Variants of a nanobody against the flagellar protein FliT

The target is the flagellar protein FliT from Pseudomonadota: MEQWTQDEAIAFECARECITDLMGIQSGLLCEEENKPNPDQASIDKYKAELSRLVRERTALTVTNQTEIARVRSEYGAMVRAWRASHKAMVQ

The starting nanobody, numbered sequentially along its chain, is: ELQLVESGGGLVQAGGSLTVSCAASGFRFRVYLMGWSRQAPGKERELVAYIDPFGITKYEDTVKGRFTISRDNAKNTLYLQMNSLKPEDTAMYYCARHPGEELTWEYWGQGTQVTVSG

Co-folded model of the target and the binder:
């Protein structure tokens, strides 16, 4: 009896990668703010809270919850793409 | 169906303030890079400001310090607060969505006219 397909395993890993990418973005934002001459503590607290939330979400994700995997890929994938587009618009 | 509806434009005296709004529907607003552009008569449309899903904002040099872009993801609404308005800010203001990847800004609305009398 098969537990899950190759496609389901790929989807699971893609969802984890999206969360990891968002964690990287949040960590970068945190680092940038902390290195400012006059850092905004509310922003720092927000970035730290979001990093913690993402860690918990990544840990809680299971290959068997394909509905949650699809939601994560769609939403977080779009957010990662928006971040990349923002950086390209800036360079241009 | 994807919609962007701009509103809040009007006539304002130089030095005054005005906020324009963009109501979004038909897509997941909160995950998109959103922006404001403007077009004066006889000129090309120019990007004024944008805001990403993380709340990071960028502004065109001539509006820095006077304009503030913001978003309310609960209301699917994008805002542009314009202070210290000048006659050269007179334009049709358009809400824009960036689809990501290697694409460019999309415009789906009619715009809202801002006229600054000097």
């Amino acid at each position: 009896m098969e537990q899950w397909t190759q496609d389901e395993a790929i989807a699971f890993e893609c969802a984890r990668e999206c969360i990891t990418d968002l964690m990287g973005i949040q960590s970068g934002l945190l680092c940038e703010e902390e290195n400012k001459p006059n850092p905004d503590q509310a922003s720092i607290d927000k970035y730290k809270a979001e990093l913690s939330r993402l860690v918990r979400e990544r840990t809680a994700l299971t290959v068997t919850n394909q509905t949650e995997i699809a939601r994560v890929r769609s939403e977080y994938g779009a957010m990662v793409r928006a971040w990349r587009a923002s950086h390209k618009a800036m360079v241009q | 169906e994807l919609q962007l509806v701009e509103s809040g434009g009007g006539l304002v005296q130089a030095g005054g303030s005005l906020t324009v709004s963009c109501a979004a529907s038909g897509f997941r607003f909160r995950v998109y890079l959103m922006g404001w552009s403007r077009q004066a008569p006889g000129k090309e449309r120019e990007l004024v400001a944008y805001i990403d899903p993380f709340g990071i904002t960028k502004y065109e040099d001539t509006v820095k310090g006077r304009f503030t872009i913001s978003r309310d993801n609960a209301k699917n609404t994008l805002y542009l607060q314009m202070n210290s308005l000048k006659p050269e800010d007179t334009a049709m203001y358009y809400c824009a969505r960036h689809p990501g990847e290697e694409l460019t800004w999309e415009y789906w609305g009619q715009g809202t006219q801002v006229t600054v009398s000097g």

All structures and binding outcomes here are predictions, with no experimental measurements behind them.

The first variant carries aspartate in place of the binder's Leu33 and tryptophan in place of its Tyr50; predicted binding is greatly diminished relative to the parent, the best design so far. In the parent, Leu33 rests against target Ala85 and Ser86, while Tyr50 hydrogen-bonds to the backbone of target Ser86 and lies against Ala89 and Met90. The variant cannot be placed reliably, perhaps owing to buried charge, added bulk or both.

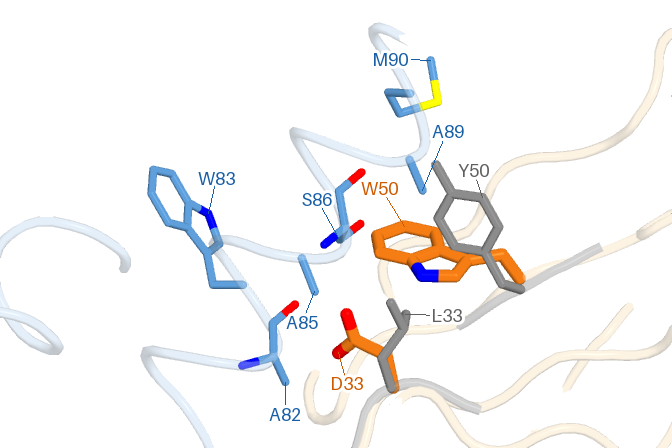
Asp33 and Trp50 are overlaid on the parent's pose near target Ala85, Ser86 and Met90, with old side chains gray, new ones orange and target residues blue. In every panel, a dashed line is a polar contact in that particular model; the discussion ignores those that don't recur across predictions.

Histidine in place of Gly100, in CDR3, yields a binder predicted to be looser than the parent. The glycine only grazes target Arg81 and Ala85, and the variant has no dependable binding mode. There may be too little room for a ring beside this helix.

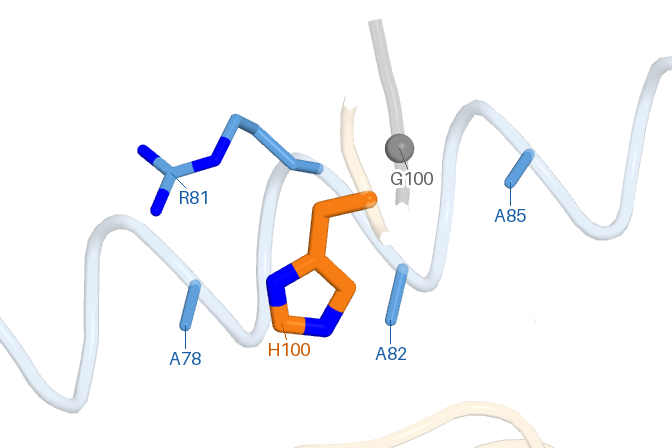
His100 is shown with target Ala78, Arg81, Ala82 and Ala85.

The binder is next modified with asparagine in place of Tyr50, and its predicted affinity holds steady. Asn50 loses the hydrogen bond and packing of the tyrosine and merely brushes target Ser86, so those CDR2 contacts appear dispensable. The parent is retained.

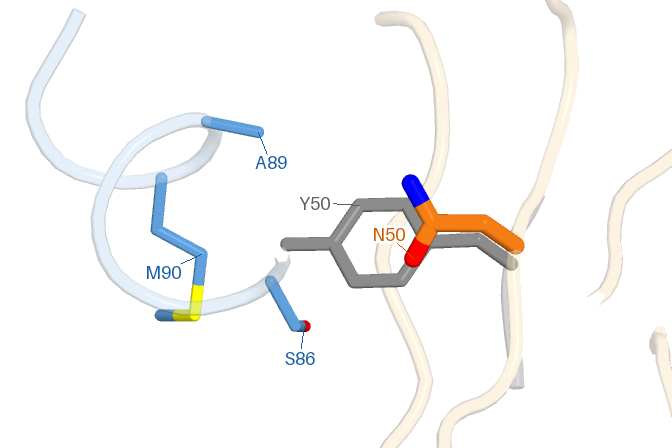
Asn50 is shown with target Ser86, Ala89 and Met90.

The variant with threonine in place of Arg28, in CDR1, is judged far better than the parent in predicted binding. Arg28 forms a salt bridge with target Glu75, which threonine hardly reaches, and binder Arg30 now sits near the like charge of target Arg71. These contacts do not explain the gain. Thr28 is carried forward.

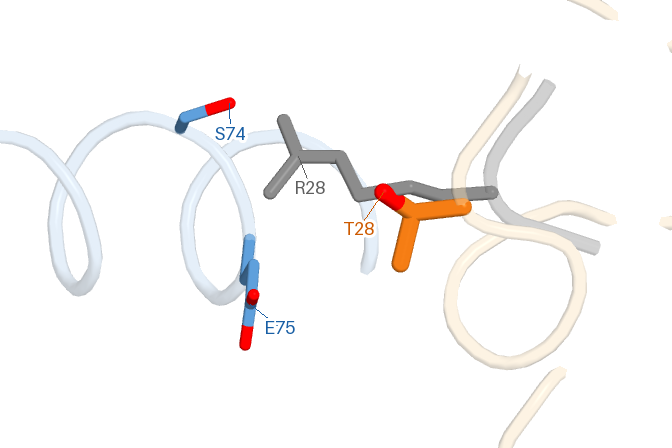
Thr28 is shown with target Ser74 and Glu75.

Against FliT, the variant with methionine in place of Pro53 and tryptophan in place of Glu101 is predicted to perform far worse than the new parent. Pro53 fits against target Met79 and Ala82, while Glu101 lies along target Arg81 and pairs with Arg84. No reliable complex emerges, and either crowding or the lost charge pair could be responsible.

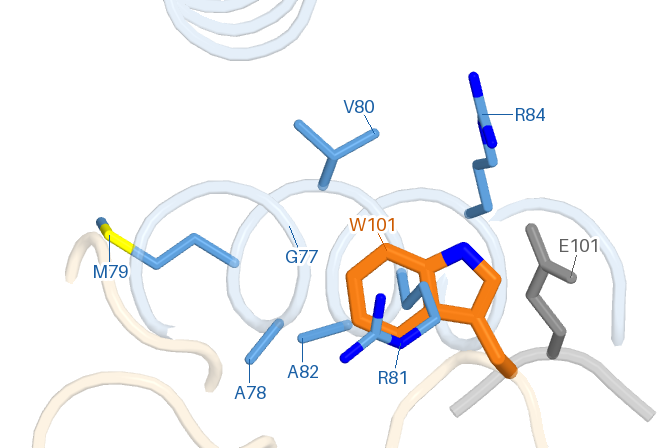
Trp101 is overlaid on the parent's pose near target Arg81 and Arg84.

Another variant has arginine in place of both Phe54 and Glu101; predicted binding is sharply diminished. Phe54 occupies a hydrophobic patch formed by target Leu22, Ile25, Leu29, Met79 and Trp83. One swap brings charge to that patch and the other puts a positive group beside the target's arginines, so either might account for the lack of a settled pose.

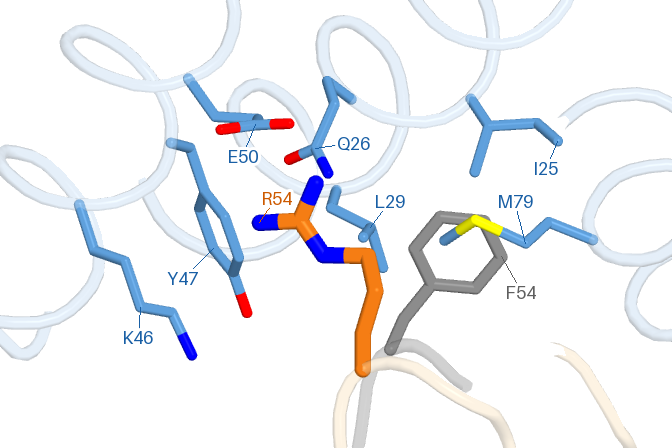
Arg54 is overlaid on the parent's pose near target Ile25, Leu29 and Met79.

Valine in place of Leu33, together with tyrosine in place of Glu101, yields a binder expected to be much looser. In this parent Leu33 covers target Ala82, Ala85 and Ser86. The shorter valine may not reach as well, and tyrosine cannot form a salt bridge with target Arg84, but the variant's placement is too uncertain to confirm either explanation.

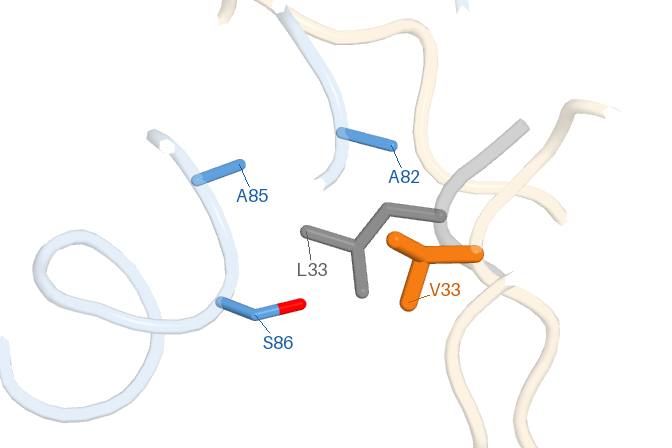
Val33 is shown with target Ala82, Ala85 and Ser86.

With tyrosine in place of Glu101 and aspartate in place of Glu102, the binder's predicted affinity falls. Tyr101 still leans on target Arg81 but lacks the salt bridge to Arg84. Binder Asp102 pairs with target Lys88, whereas Glu102 has no lasting contact in this parent. The new pair apparently does not make up for the lost one.

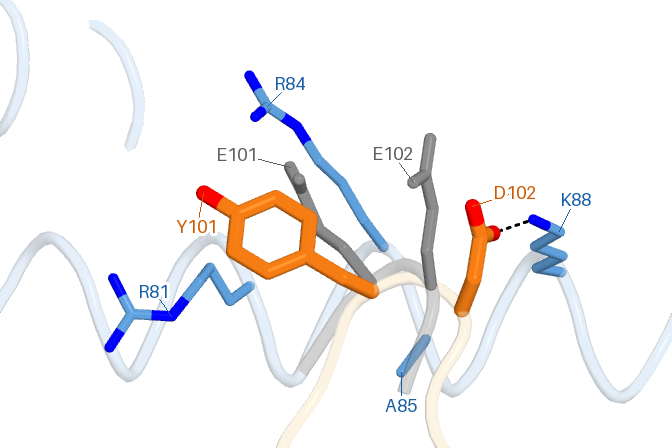
Tyr101 and Asp102 are shown with target Arg81, Arg84 and Lys88.

The variant with isoleucine in place of Val31 and proline in place of Tyr50 is judged far worse in computed binding. Val31 nestles against target Glu75, Ala78 and Met79, and Tyr50 bonds to target Ser86. The variant finds no convincing fit. Isoleucine may crowd the helix, and proline may distort the binder's strand at a position that tolerates asparagine.

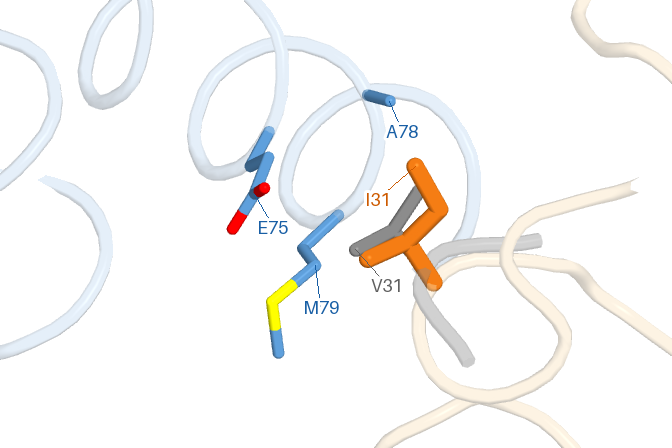
Ile31 is shown with target Glu75, Ala78 and Met79.

The variant with tryptophan in place of Val31 and tyrosine in place of Phe54 is predicted to perform far worse than the parent. Both original residues touch target Met79, and their replacements leave the binding mode unresolved. Tryptophan may be too large for the valine's site, while tyrosine adds a hydroxyl that could be costly to bury.

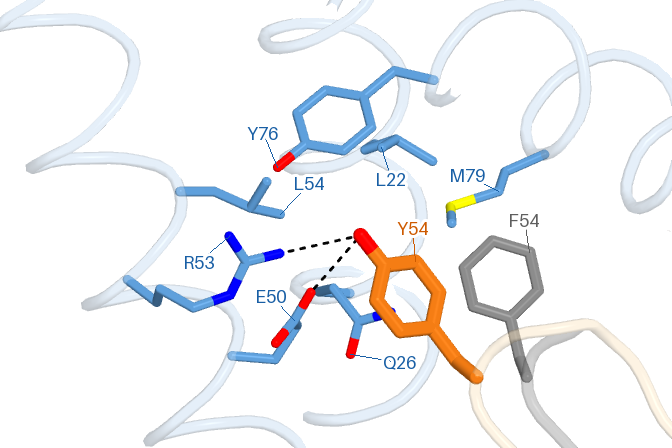
Tyr54 is shown with target Leu22, Gln26, Glu50 and Met79.

The next variant carries only tyrosine in place of Glu101; predicted binding is diminished. Contact with target Arg81 again survives while the salt bridge to Arg84 disappears. With the swap isolated, the result suggests that negative charge matters here beyond simple packing.

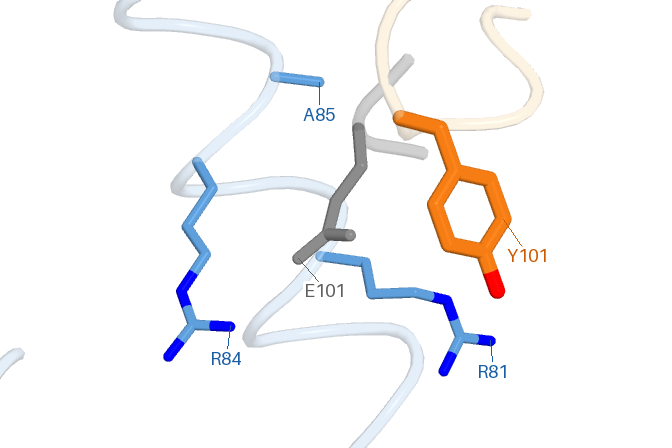
Tyr101 is shown with target Arg81, Arg84 and Ala85.

Asparagine in place of Phe54, with tyrosine in place of His98, yields a far looser binder in the prediction. His98 only skims target Ala85, whereas Phe54 fills the hydrophobic patch, which a small amide would probably cover poorly. The variant has no trustworthy pose, and the two effects cannot be separated.

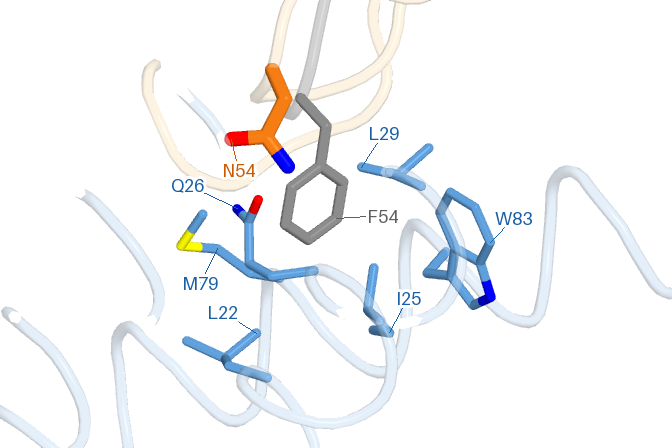
Asn54 is overlaid on the parent's pose near target Leu22, Ile25, Leu29, Met79 and Trp83.

When the binder takes asparagine in place of Arg30, its predicted affinity falls steeply. Arg30 forms a salt bridge with target Glu75 despite lying close to Arg71, while the shorter, neutral asparagine keeps no stable contact. With binder Arg28 already replaced, this swap probably removes CDR1's remaining charge partner for that glutamate.

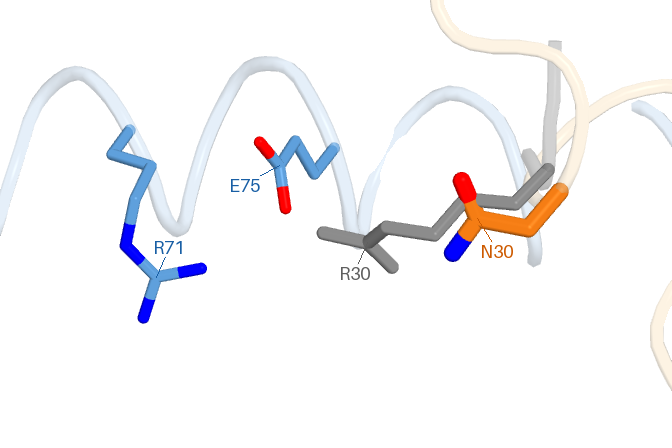
Asn30 is shown with target Arg71 and Glu75.

Compared with the parent, the variant with arginine in place of Leu33 and methionine in place of Pro53 is judged much worse in predicted binding. Leu33 and Pro53 both meet the target helix around Ala82. Longer side chains, one of them charged, may not fit so close an approach, and no clear docking arrangement results.

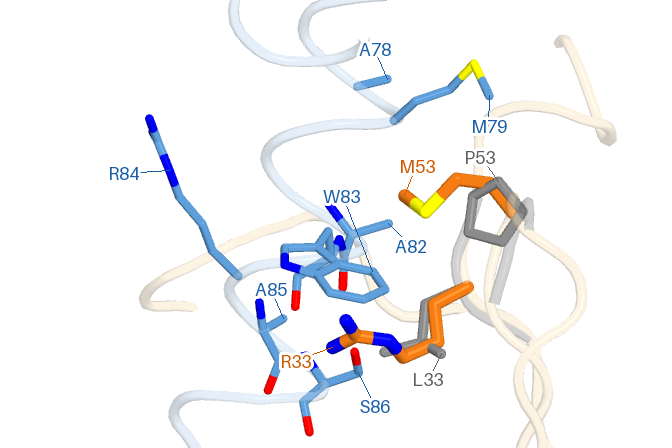
Arg33 and Met53 are overlaid on the parent's pose near target Met79, Ala82 and Ser86.

Against FliT, the variant with asparagine in place of Asp52 and aspartate in place of Pro99 is predicted to perform better than the parent. Asp52 has only glancing contact with target Trp83 and Ser86, whereas Asn52 sits against Ser86 and hydrogen-bonds to it. Asp99 loses the proline's faint contact with target Arg81. A neutral amide may suit this uncharged surface better, although neither swap is tested alone. Both are carried forward.

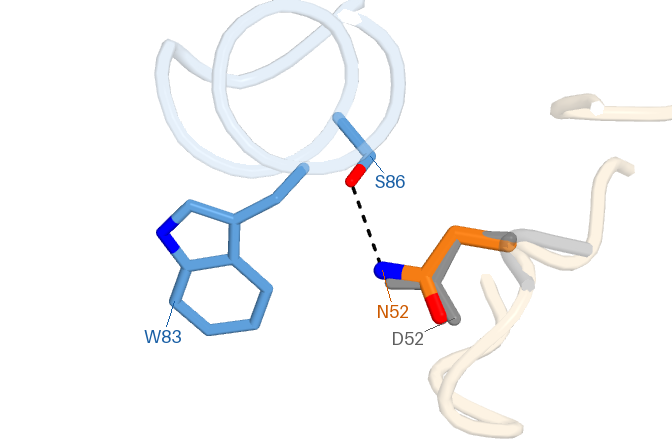
Asn52 is shown with target Trp83 and Ser86.

A further variant has serine in place of His98 and glutamate in place of Thr104; predicted binding is enhanced. Neither new residue holds a contact with FliT, but the surrounding interface shifts. Binder Tyr32 now meets target Ala78, binder Asp99 gains a backbone hydrogen bond to target Arg81, and binder Glu101 settles against target Arg84 while losing a salt bridge to Arg81. Binder Leu33 loses its packing with target Ser86. The benefit may be indirect, through the shape of CDR3, and both swaps are kept.

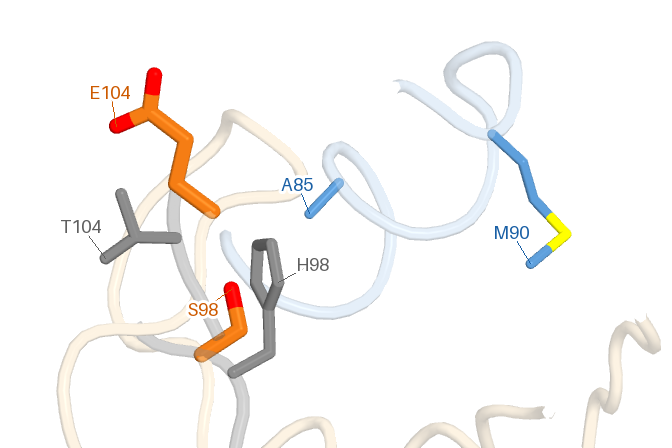
Ser98 and Glu104 are shown with target Ala85 and Met90.

Isoleucine in place of Pro53, with proline in place of Asp99, yields a binder modelled as far looser. In the parent, Pro53 contacts target Met79 and Ala82 and Asp99 bonds to target Arg81, but the variant cannot be positioned with confidence. Earlier parents accommodate Pro99, which makes Ile53 the likelier cause, though an unproven one.

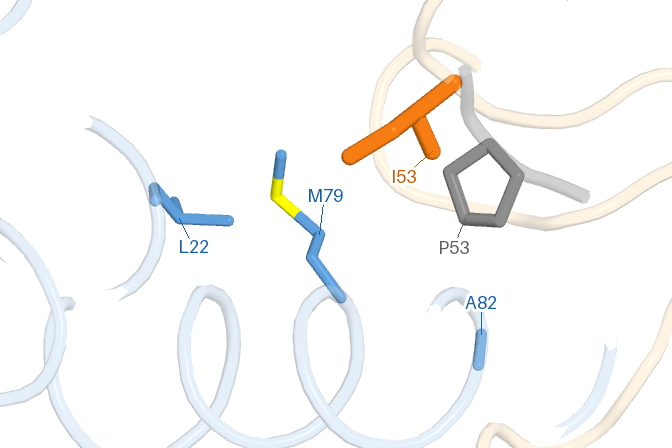
Ile53 is shown with target Leu22, Met79 and Ala82.

With aspartate in place of Lys58 and glutamine in place of Glu102, predicted affinity stays about level. Asp58 gives up marginal contacts with target Ser86 and Met90, and Gln102 trades a salt bridge with target Lys88 for a light touch on Ala85. Binder Leu33 regains target Ser86, while framework Leu47 parts from target Met90. The salt bridge seems dispensable in this setting, and the parent is retained.

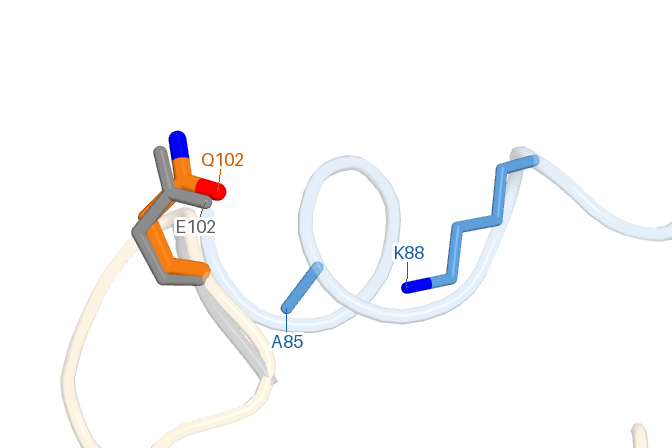
Gln102 is shown with target Ala85 and Lys88.

The best design overall carries Thr28, Asn52, Ser98, Asp99 and Glu104, has a confidently modelled interface, and is predicted to bind far better than the start: ELQLVESGGGLVQAGGSLTVSCAASGFTFRVYLMGWSRQAPGKERELVAYINPFGITKYEDTVKGRFTISRDNAKNTLYLQMNSLKPEDTAMYYCARSDGEELEWEYWGQGTQVTVSG

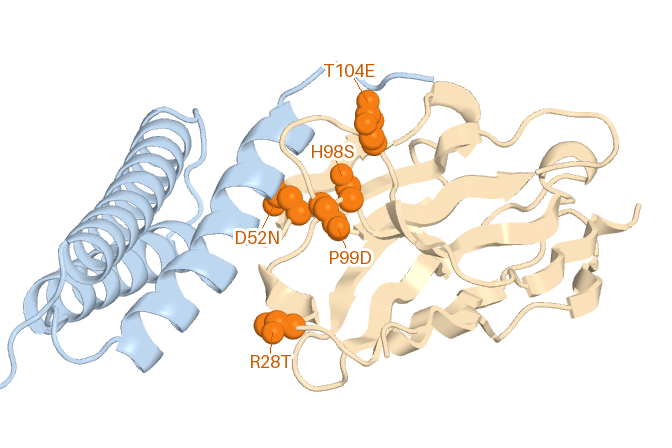
The final complex is shown with the target pale blue, the binder pale orange and side chains that differ from the start as orange spheres.

The predictions favor a binder that fits closely along the FliT helix from Glu75 to Ser86, with nonpolar side chains at the center and complementary charges on either side. On the binder, this means the aromatic Phe54 in the hydrophobic patch, with Val31, Leu33 and Pro53 against the helix, although the evidence for each comes from paired swaps. Single swaps support a positive Arg30 for target Glu75, a negative Glu101 for target Arg84, glycine over histidine at binder position 100, and threonine over arginine at 28. The binder pairs Asn52 with Asp99, and Ser98 with Glu104, are also favored, while its positions 50, 58 and 102 tolerate some polar replacements. The predictions argue against adding bulk or charge to the nonpolar center, shrinking its side chains, or removing the charges at binder positions 30 and 101.